Engineer: The target is a carrier domain-containing protein from Pseudomonas, possibly just one domain of it. The site is a largely helical, hydrophobic surface with polar and charged residues around it.

Target sequence: MGLSVVEISVEAKVAYILSEYLGVSCKLESCLRIVEDLNVDSMGVVEIVVLIGEEFDIEVPPDQVARWRSVMDIINTVQDVLRR

Starting nanobody: QVQLQESGGGLVQAGGSLRLSCAASGRTFSINDMGWFRKAPGKEREFVAAIYLSSGSPYYADSVKGRFAFSRDNAKNTVYLQMNSLKPEDTAVYYCVAASAPKDPGGRPAFSFYWGQGTQVTVSS

Co-folded model of the target and the binder:
């Protein structure tokens, strides 16, 4: 039996960052809403933007942040910036 | 739209105190929170403290709890960070940030935030 190689995707890295920020140990599904489900306020969004920018070495576009509703939106932003 | 004016940084010996100020001007009516982040050489920018402007309720990173006190001027969009018992590890450029989530035409929050220029705090041994 071979050992599985854990693939660290953008999705997995974003979920890890959010779980560490929120102090939760459960899996964060991409459909979760930032305000309604995760109770993130405006300063929390700033903290997340900083954490994401440092992790992926990117500038997070403010116009996309303004439209963030769910964890999937964060993932899509990172993927879009990395694709160039 | 929003301009942040920081002041109060400087050089201080360990155990000393400094008071940082950040004044917001421009279209400030939608600002929900103000806060401080810091960036030390070779380290990632990190959260320090924030305050809800509506209630004046502050919250802090664990590394500064009990040493820093964050407050606001009720009559102005000016906030203060009183930094006591300073340590060399507190040496950093401190950045003020203002965060808002005004409603868009669909009634949903549209997150925005504004950074100040930064003010240097240096704590010598």
């Amino acid at each position: 039996m071979g050992l599985s190689v854990v693939e660290i995707s953008v999705e997995a890295k974003v979920a890890y960052i959010l779980s560490e920020y929120l102090g939760v140990s459960c899996k964060l599904e991409s459909c979760l809403r930032i305000v309604e489900d995760l109770n993130v306020d405006s300063m929390g969004v700033v903290e997340i933007v900083v954490l994401i920018g440092e992790e992926f070495d990117i500038e997070v576009p403010p116009d996309q942040v303004a439209r963030w509703r769910s964890v999937m939106d964060i993932i899509n932003t990172v993927q879009d910036v990395l694709r160039r | 739209q929003v301009q942040l004016q920081e002041s109060g940084g400087g050089l201080v010996q360990a155990g000393g105190s400094l008071r940082l100020s950040c004044a917001a001007s421009g279209r400030t009516f939608s600002i929900n929170d103000m806060g401080w982040f810091r960036k030390a050489p070779g380290k990632e920018r990190e959260f320090v403290a924030a305050i809800y402007l509506s209630s004046g309720s502050p919250y802090y990173a664990d590394s500064v709890k009990g040493r820093f006190a964050f407050s606001r001027d009720n009559a102005k969009n000016t906030v203060y960070l009183q930094m006591n018992s300073l340590k060399p590890e507190d040496t950093a450029v401190y950045y003020c940030v203002a965060a808002s989530a005004p409603k868009d035409p669909g009634g949903r929050p549209a997150f925005s935030f504004y950074w100040g220029q930064g003010t240097q705090v240096t704590v010598s041994s």

Numbering is sequential along each chain, without an antibody scheme. How does the nanobody sit?

Analyst: Its framework residues Phe37 and Trp115 cover target Val46 and Val50, CDR1 and CDR2 meet target Asp41 to Met43, and CDR3 reaches across to target Arg69. Every structure and binding outcome here is a computational prediction, with nothing measured. Mutations are always in the binder, and the residues they touch are the target's.

Engineer: Take Asn32Asp in CDR1 and Ala110Val in CDR3, where the old residues graze Ser42 and Ala66 respectively. Is the predicted binder stronger or weaker?

Analyst: Stronger, and it becomes the running best. Both contacts stay marginal, but binder Phe111 gains a backbone hydrogen bond with Ala66. CDR3 may be better seated, though neither mutation can take sole credit.

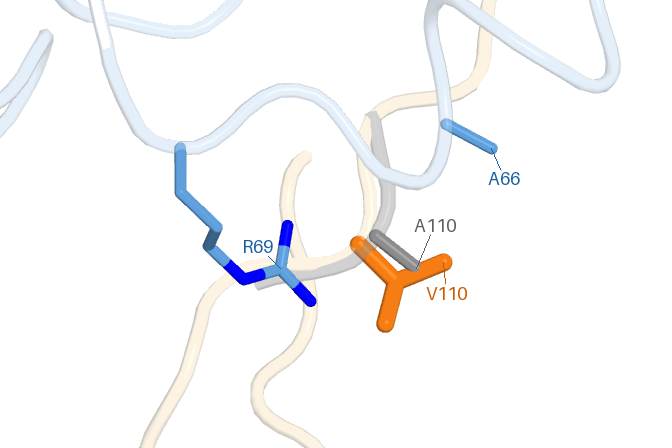
Ala110Val near target Ala66 and Arg69, with the old side chain gray, the new one orange and target residues blue. Here and below, any dashes link polar atoms that lie close in one sampled model; the text goes by what most predictions agree on, which may be fewer bonds.

Engineer: Are Ala50Pro, Tyr59Asn, Ser100Asp and Phe113Lys bad news for predicted binding? Ala50 rests on Met43, Tyr59 grazes Met43 and Glu47, Ser100 grazes Ser42, and Phe113 covers Val46, Val49 and Val65.

Analyst: Yes, it suffers badly, so the running best stays. No reliable pose emerges. Putting a charged lysine among valines is one plausible cost.

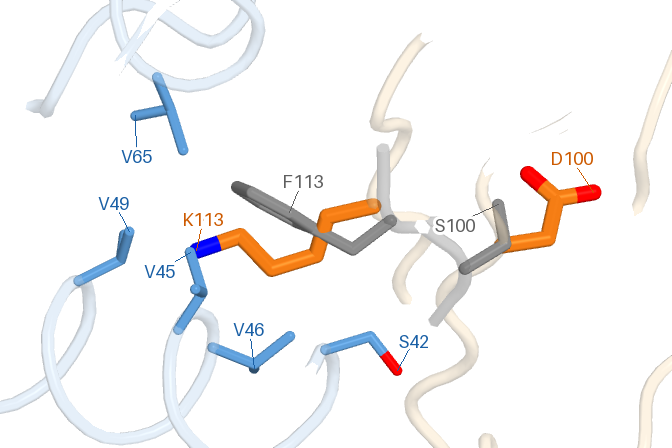
Phe113Lys and Ser100Asp overlaid on the earlier pose, with target Ser42, Val46, Val49 and Val65.

Engineer: Do Tyr52Phe, Tyr59Lys, Ala99Pro and Ala101Thr tighten or loosen modelled binding? Tyr52 hydrogen-bonds to Asp41, Tyr59 brushes Met43 and Glu47, Ala99 contacts Ser42 and Met43, and Ala101 brushes Ser42.

Analyst: They loosen it greatly. The pose shifts, putting Phe52 on Glu47 and Lys59 on Val50, while Pro99 keeps only Met43 and Thr101 has no steady partner. Losing the tyrosine hydroxyl may release an anchor at Asp41.

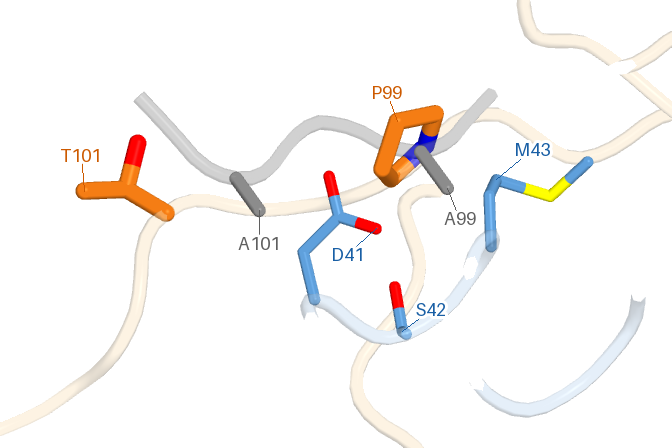
Ala99Pro and Ala101Thr by target Asp41, Ser42 and Met43, with the old binder overlaid on the new pose.

Engineer: Ala101 brushes Ser42, while Phe111 lies against Val35, Val45, Val65 and Trp68. Is the Ala101Leu, Phe111Leu variant predicted to be stronger or weaker?

Analyst: Much weaker. Leu101 gains packing on Val35, Asp41 and Ser42, but Leu111, despite reaching Ser42, loses Val35, Trp68 and the Ala66 backbone bond. A flat ring may fit that recess better.

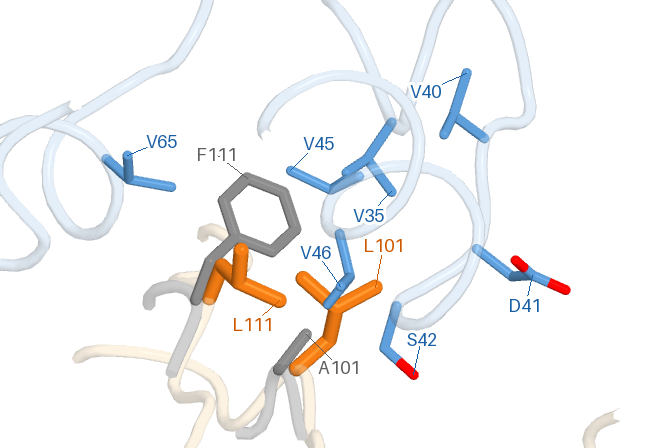
Phe111Leu and Ala101Leu among target Val35, Ser42, Val45 and Val65.

Engineer: Would Val97Phe, Ala99Gln, Ser100Trp and Val110Tyr hurt? Val97 sits on Met43 and Val46, Ala99 on Ser42 and Met43, and the other two skim Ser42 and Ala66.

Analyst: Yes, predicted binding falls sharply, with no dependable pose. All four side chains grow, probably crowding the interface.

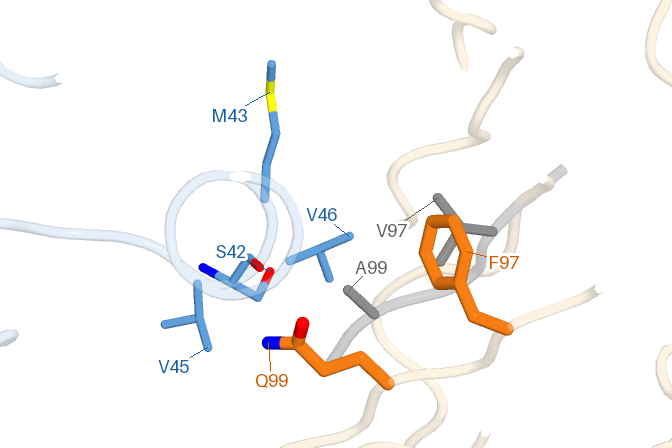
Ala99Gln and Val97Phe beside target Ser42, Met43 and Val46.

Engineer: Is the hold tighter or looser with Tyr52Trp, Ser100Ile, Ala101Leu and Phe113Pro? Tyr52 bonds to Asp41, Ser100 and Ala101 skim Ser42, and Phe113 covers three valines.

Analyst: Far looser, by the prediction, and the pose is uncertain. Proline could distort CDR3, and tryptophan may miss the Asp41 bond.

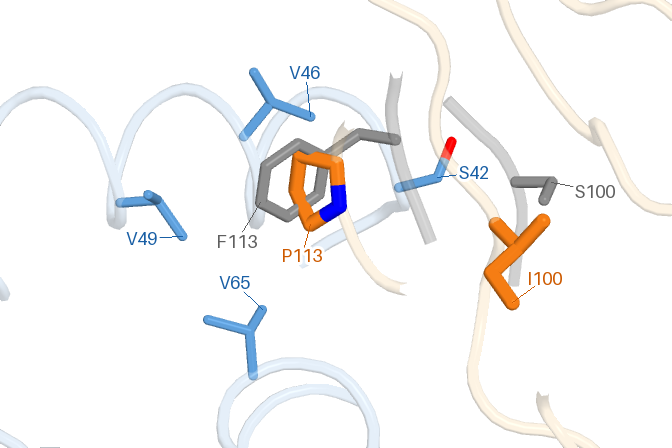
Phe113Pro and Ser100Ile near target Ser42, Val46, Val49 and Val65.

Engineer: Binder Gly35 grazes Met43, and Ser100 grazes Ser42. Stronger or weaker with Gly35Arg and Ser100Tyr?

Analyst: Much weaker in the model, with no settled pose. A light contact need not mean spare room, and arginine may collide with the target helix.

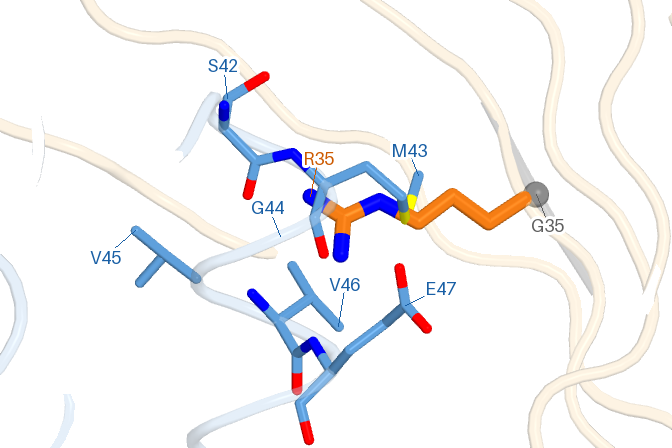
Gly35Arg overlaid on the earlier pose, beside target Ser42 through Glu47.

Engineer: Consider Asp33Gln, Lys103Arg, Arg108Tyr and Phe111His. Asp33 bonds to Ser42 and the Met43 backbone near Asp41, Lys103 has no steady partner, Arg108 lies against Arg69, and Phe111 fills the recess by Trp68. Bad news?

Analyst: No, predicted binding rises, and this becomes the running best. Gln33 hydrogen-bonds to Asp41 and Ser42, Tyr108 packs against Arg69, and Arg103 brushes Val35 and Glu36. His111 keeps the Ala66 bond and adds one to the Trp68 backbone, while binder Asp32 now bonds to Ser42. Removing like-charge pairings at Asp41 and Arg69 probably helps, as may a ring that can hydrogen-bond.

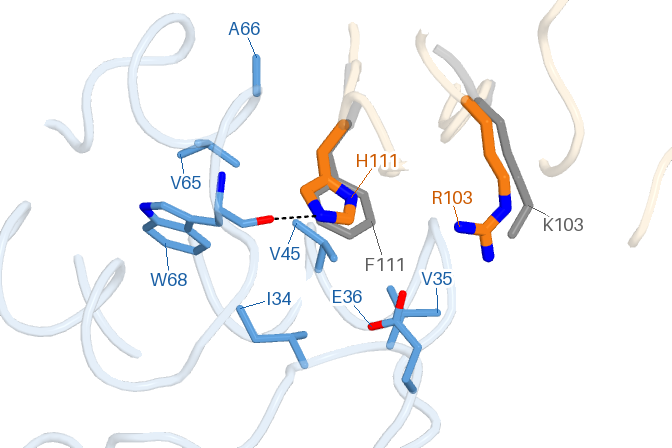
Phe111His and Lys103Arg with target Val35, Glu36, Ala66 and Trp68.

Engineer: Do Met34Val, Ala101Ile, Gly106Tyr and Phe113Ile tighten or loosen it? Met34 skims Met43, Ala101 skims Ser42, Gly106 has no steady contact, and Phe113 covers Val46, Val49 and Val65.

Analyst: They tighten it in the model, and all four carry into the running best. Ile101 packs against Val35, Asp41 and Ser42, which may outweigh Ile113 keeping only Val46. Val34 still skims Met43 and Tyr106 has no steady partner, so contacts explain little there.

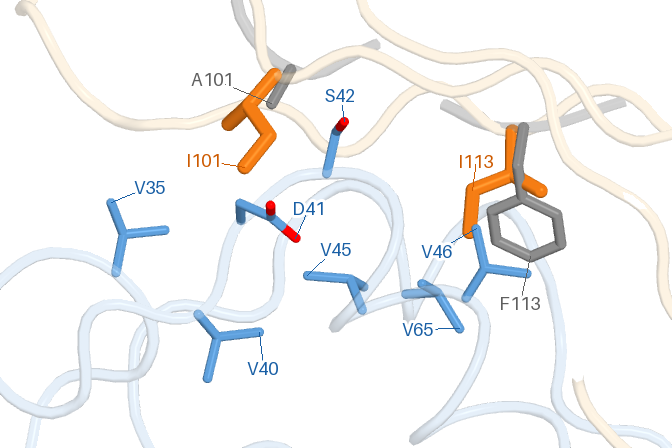
Phe113Ile and Ala101Ile with target Val35, Asp41, Ser42 and Val46.

Engineer: Tyr108 rests on Arg69, and His111 contacts Val45, Val65, Ala66 and Trp68. Do Tyr108Asp and His111Arg make a stronger or weaker binder?

Analyst: A far weaker one, as computed. Asp108 forms a salt bridge with Arg69, but Arg111 gives up packing on Val65 and Trp68 and the Ala66 bond. Binder Arg103 also loses the salt bridge it makes with Glu36 in the running best. The new charge pair apparently cannot offset a poorer CDR3 fit.

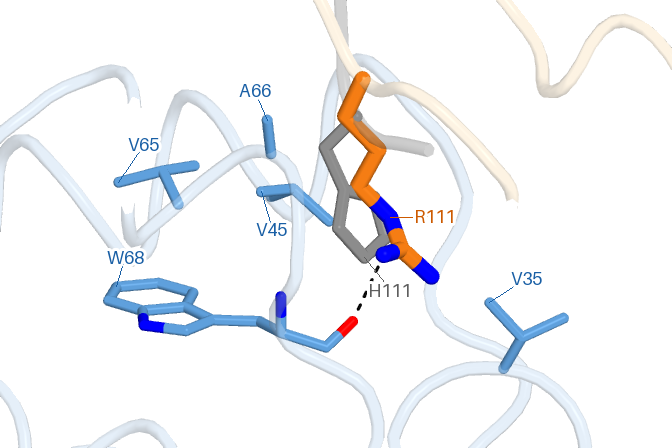
His111Arg among target Val45, Val65, Ala66 and Trp68.

Engineer: Is there harm in Val34Met, Pro58Thr, Val110Ile and His111Pro? Val34 grazes Met43, Pro58 has no steady contact, Val110 grazes Ala66, and His111 bonds to Ala66 and Trp68.

Analyst: Yes, a large predicted loss, without a trustworthy pose. Proline lacks both an aromatic ring and a backbone hydrogen to donate, making position 111 a likely cause.

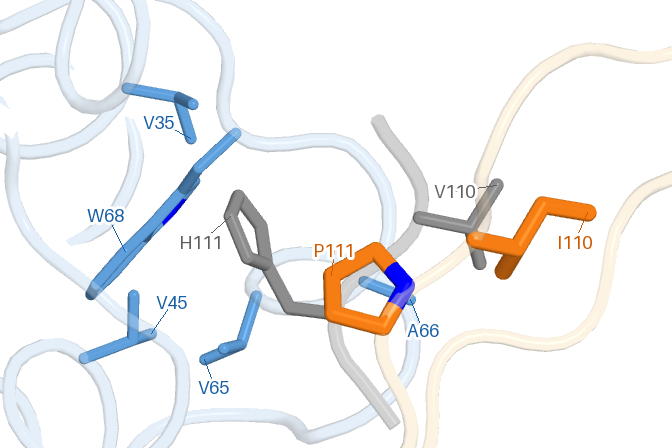
His111Pro and Val110Ile overlaid on the earlier pose, near target Val65, Ala66 and Trp68.

Engineer: Asp32 bonds to Ser42, Tyr52 bonds to Asp41, Ser100 skims Ser42, and Ile101 contacts Val35, Asp41 and Ser42. Tighter or looser with Asp32Thr, Tyr52Ala, Ser100Met and Ile101Leu?

Analyst: Much looser, the model suggests. Thr32 keeps its bond and Met100 still skims Ser42, but Ala52 loses Asp41 and Leu101 merely brushes Val35 and Ser42. The Glu36 salt bridge goes too, so this edge seems to lose several supports together.

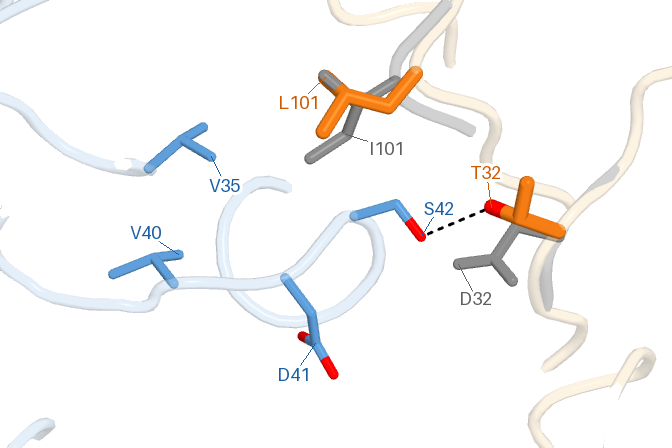
Ile101Leu and Asp32Thr beside target Val35, Asp41 and Ser42.

Engineer: Tyr52 bonds to Asp41, Tyr59 grazes Met43, His111 fills its recess, and Ile113 rests on Val46. Is the Tyr52Gln, Tyr59Phe, His111Ser, Ile113Ala variant stronger or weaker?

Analyst: Weaker, by prediction. Gln52 and Phe59 have no steady contacts, Ser111 retains only Val45 and the Ala66 backbone bond, and Ala113 just grazes Val46. The smaller side chains probably leave gaps.

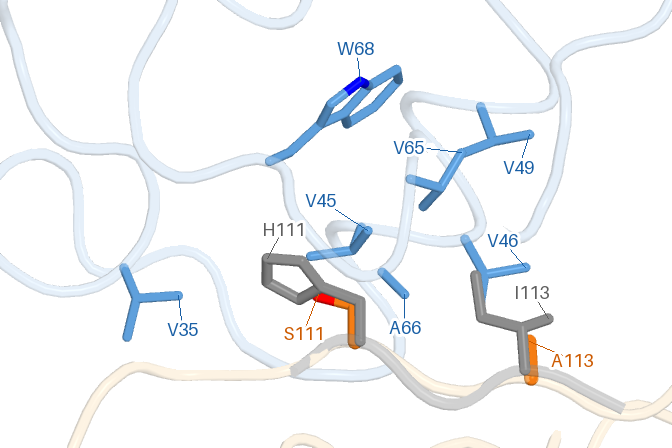
His111Ser and Ile113Ala with target Val45, Val46, Ala66 and Trp68.

Engineer: Are Asp32Gln, Gln33Tyr, Ala99Leu and Arg103Met bad news? Asp32, Gln33 and Ala99 all meet Ser42, Gln33 also meets Asp41 and Met43, and Arg103 pairs with Glu36.

Analyst: Yes, modelled binding drops steeply and no clear pose remains. Methionine cannot form the salt bridge, and added bulk may crowd Ser42.

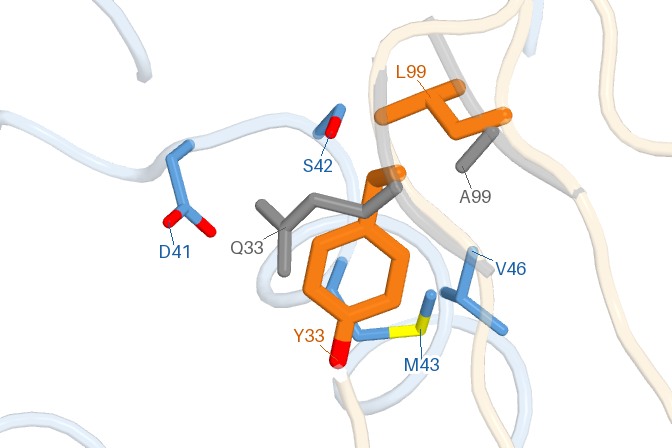
Gln33Tyr and Ala99Leu overlaid on the earlier pose, by target Asp41, Ser42 and Met43.

Engineer: Do Gly35Pro, Tyr108Gln, Val110Ser and Ile113Val tighten or loosen binding? The old residues graze Met43, rest on Arg69, graze Ala66 and rest on Val46, respectively.

Analyst: They are predicted to loosen it greatly, leaving the pose unresolved. Proline may disturb the strand at position 35, but there are no reliable contacts to confirm a cause.

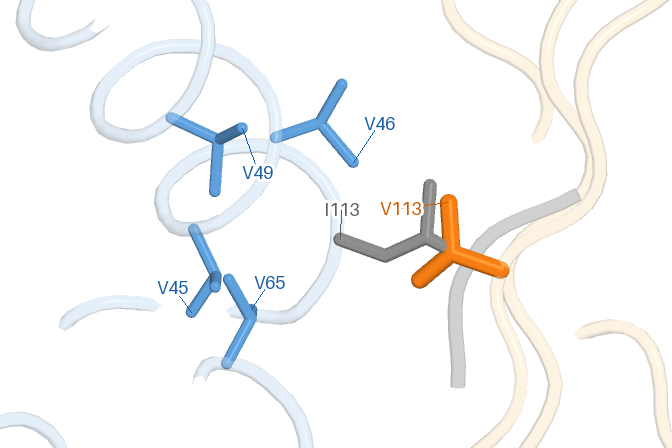
Ile113Val overlaid on the earlier pose, with target Val45, Val46, Val49 and Val65.

Engineer: Asp32 and Gln33 bond to Ser42, Gln33 also to Asp41, Ala50 rests on Met43, and Ala99 on Ser42. Stronger or weaker with Asp32Asn, Gln33Lys, Ala50Leu and Ala99Val?

Analyst: Far weaker, as modelled, with no credible pose. Lysine could in principle pair with Asp41, but enlarging both alanines may leave too little room.

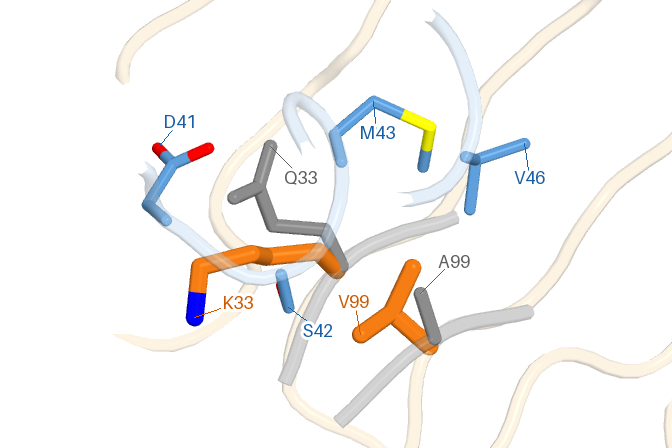
Gln33Lys and Ala99Val overlaid on the earlier pose, near target Asp41, Ser42 and Met43.

Engineer: Tyr59 only brushes Met43, and Asp104 only brushes Arg69. Do Tyr59Phe and Asp104Ser hurt?

Analyst: Yes, predicted binding suffers heavily. The pose shifts, Phe59 loses its contact, and Ser104 grazes Leu51. Such faint original contacts do not explain the size of the loss.

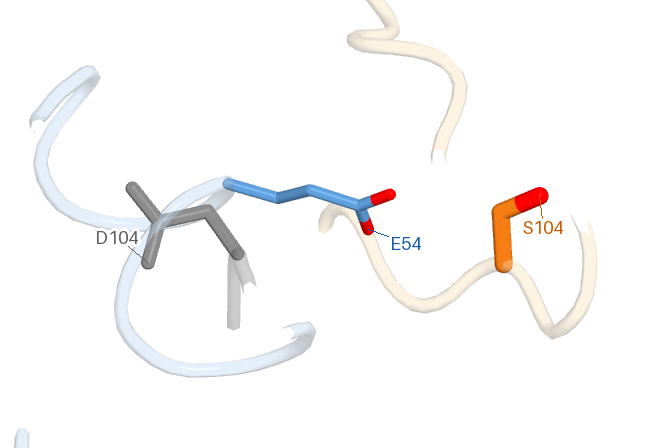
Asp104Ser and target Glu54, with the old binder overlaid on the new pose.

Engineer: Ala50 rests on Met43, Ala99 on Ser42 and Tyr108 on Arg69, while His111 bonds to Ala66 and Trp68. Do Ala50Val, Ala99Ile, Tyr108Leu and His111Arg tighten or loosen the hold?

Analyst: They loosen it greatly in the model, and no convincing pose forms. Branched side chains may not fit where the alanines sit, and arginine again replaces the ring at 111.

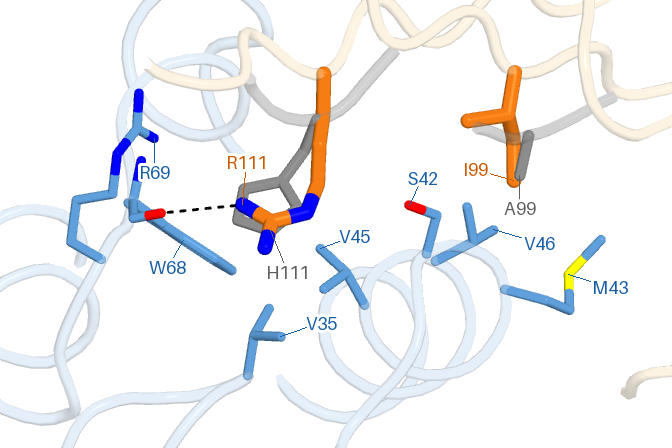
His111Arg and Ala99Ile near target Ser42, Met43, Val45 and Trp68.

Engineer: Gln33 bonds to Asp41 and Ser42, Tyr59 skims Met43, Arg103 pairs with Glu36, and Asp104 skims Arg69. Stronger or weaker with Gln33Asn, Tyr59Asn, Arg103Tyr and Asp104Phe?

Analyst: Much weaker, by the prediction. The shorter Asn33 keeps Ser42 and Met43 but misses Asp41, while Asn59 and Tyr103 have no steady partners. Phe104 packs on Val35 and Glu36, apparently too little to replace the lost polar links.

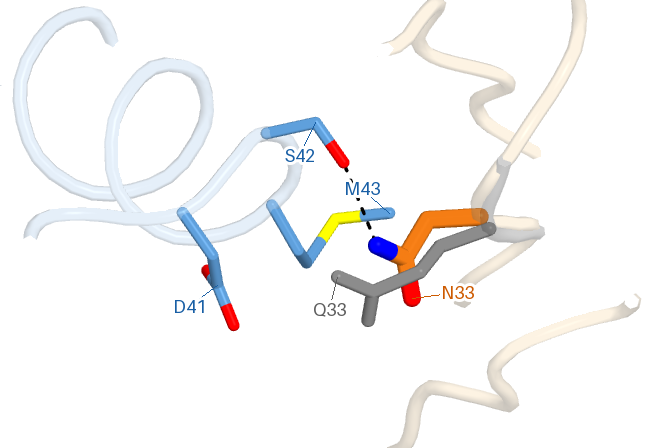
Gln33Asn beside target Asp41, Ser42 and Met43.

Engineer: Which design comes out best overall?

Analyst: The one carrying Asn32Asp, Asp33Gln, Met34Val, Ala101Ile, Lys103Arg, Gly106Tyr, Arg108Tyr, Ala110Val, Phe111His and Phe113Ile. It is predicted to bind far better than the start, with a confidently modelled interface.

Final nanobody: QVQLQESGGGLVQAGGSLRLSCAASGRTFSIDQVGWFRKAPGKEREFVAAIYLSSGSPYYADSVKGRFAFSRDNAKNTVYLQMNSLKPEDTAVYYCVAASIPRDPYGYPVHSIYWGQGTQVTVSS

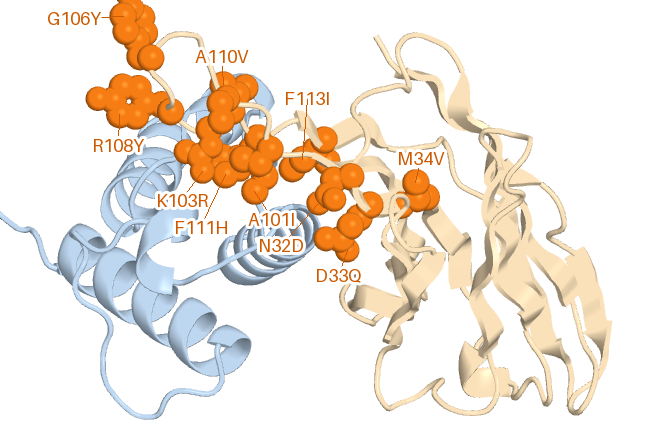
The whole final complex, with the target pale blue, the binder pale orange and side chains that differ from the start as orange spheres.

Engineer: So what does this target want from a binder?

Analyst: The predictions favor hydrophobic cover for target Met43, Val46 and Val50, supplied by binder Phe37, Val97, Ile113 and Trp115. Target Asp41 and Ser42 suit hydrogen-bonding partners, here Asp32, Gln33 and Tyr52, with Ile101 packed alongside. In CDR3, the models favor a flat ring at 111, such as histidine, which bonds to the backbone of target Ala66 and Trp68. They also favor Arg103 opposite target Glu36 and Tyr108 against target Arg69.

They disfavor like charges facing target Asp41 or Arg69, bulk at binder positions 35, 50, 99 and 100, new prolines in the interface, and loss of Tyr52 or the ring at 111. Because the mutations come in groups, each of these preferences is an inference.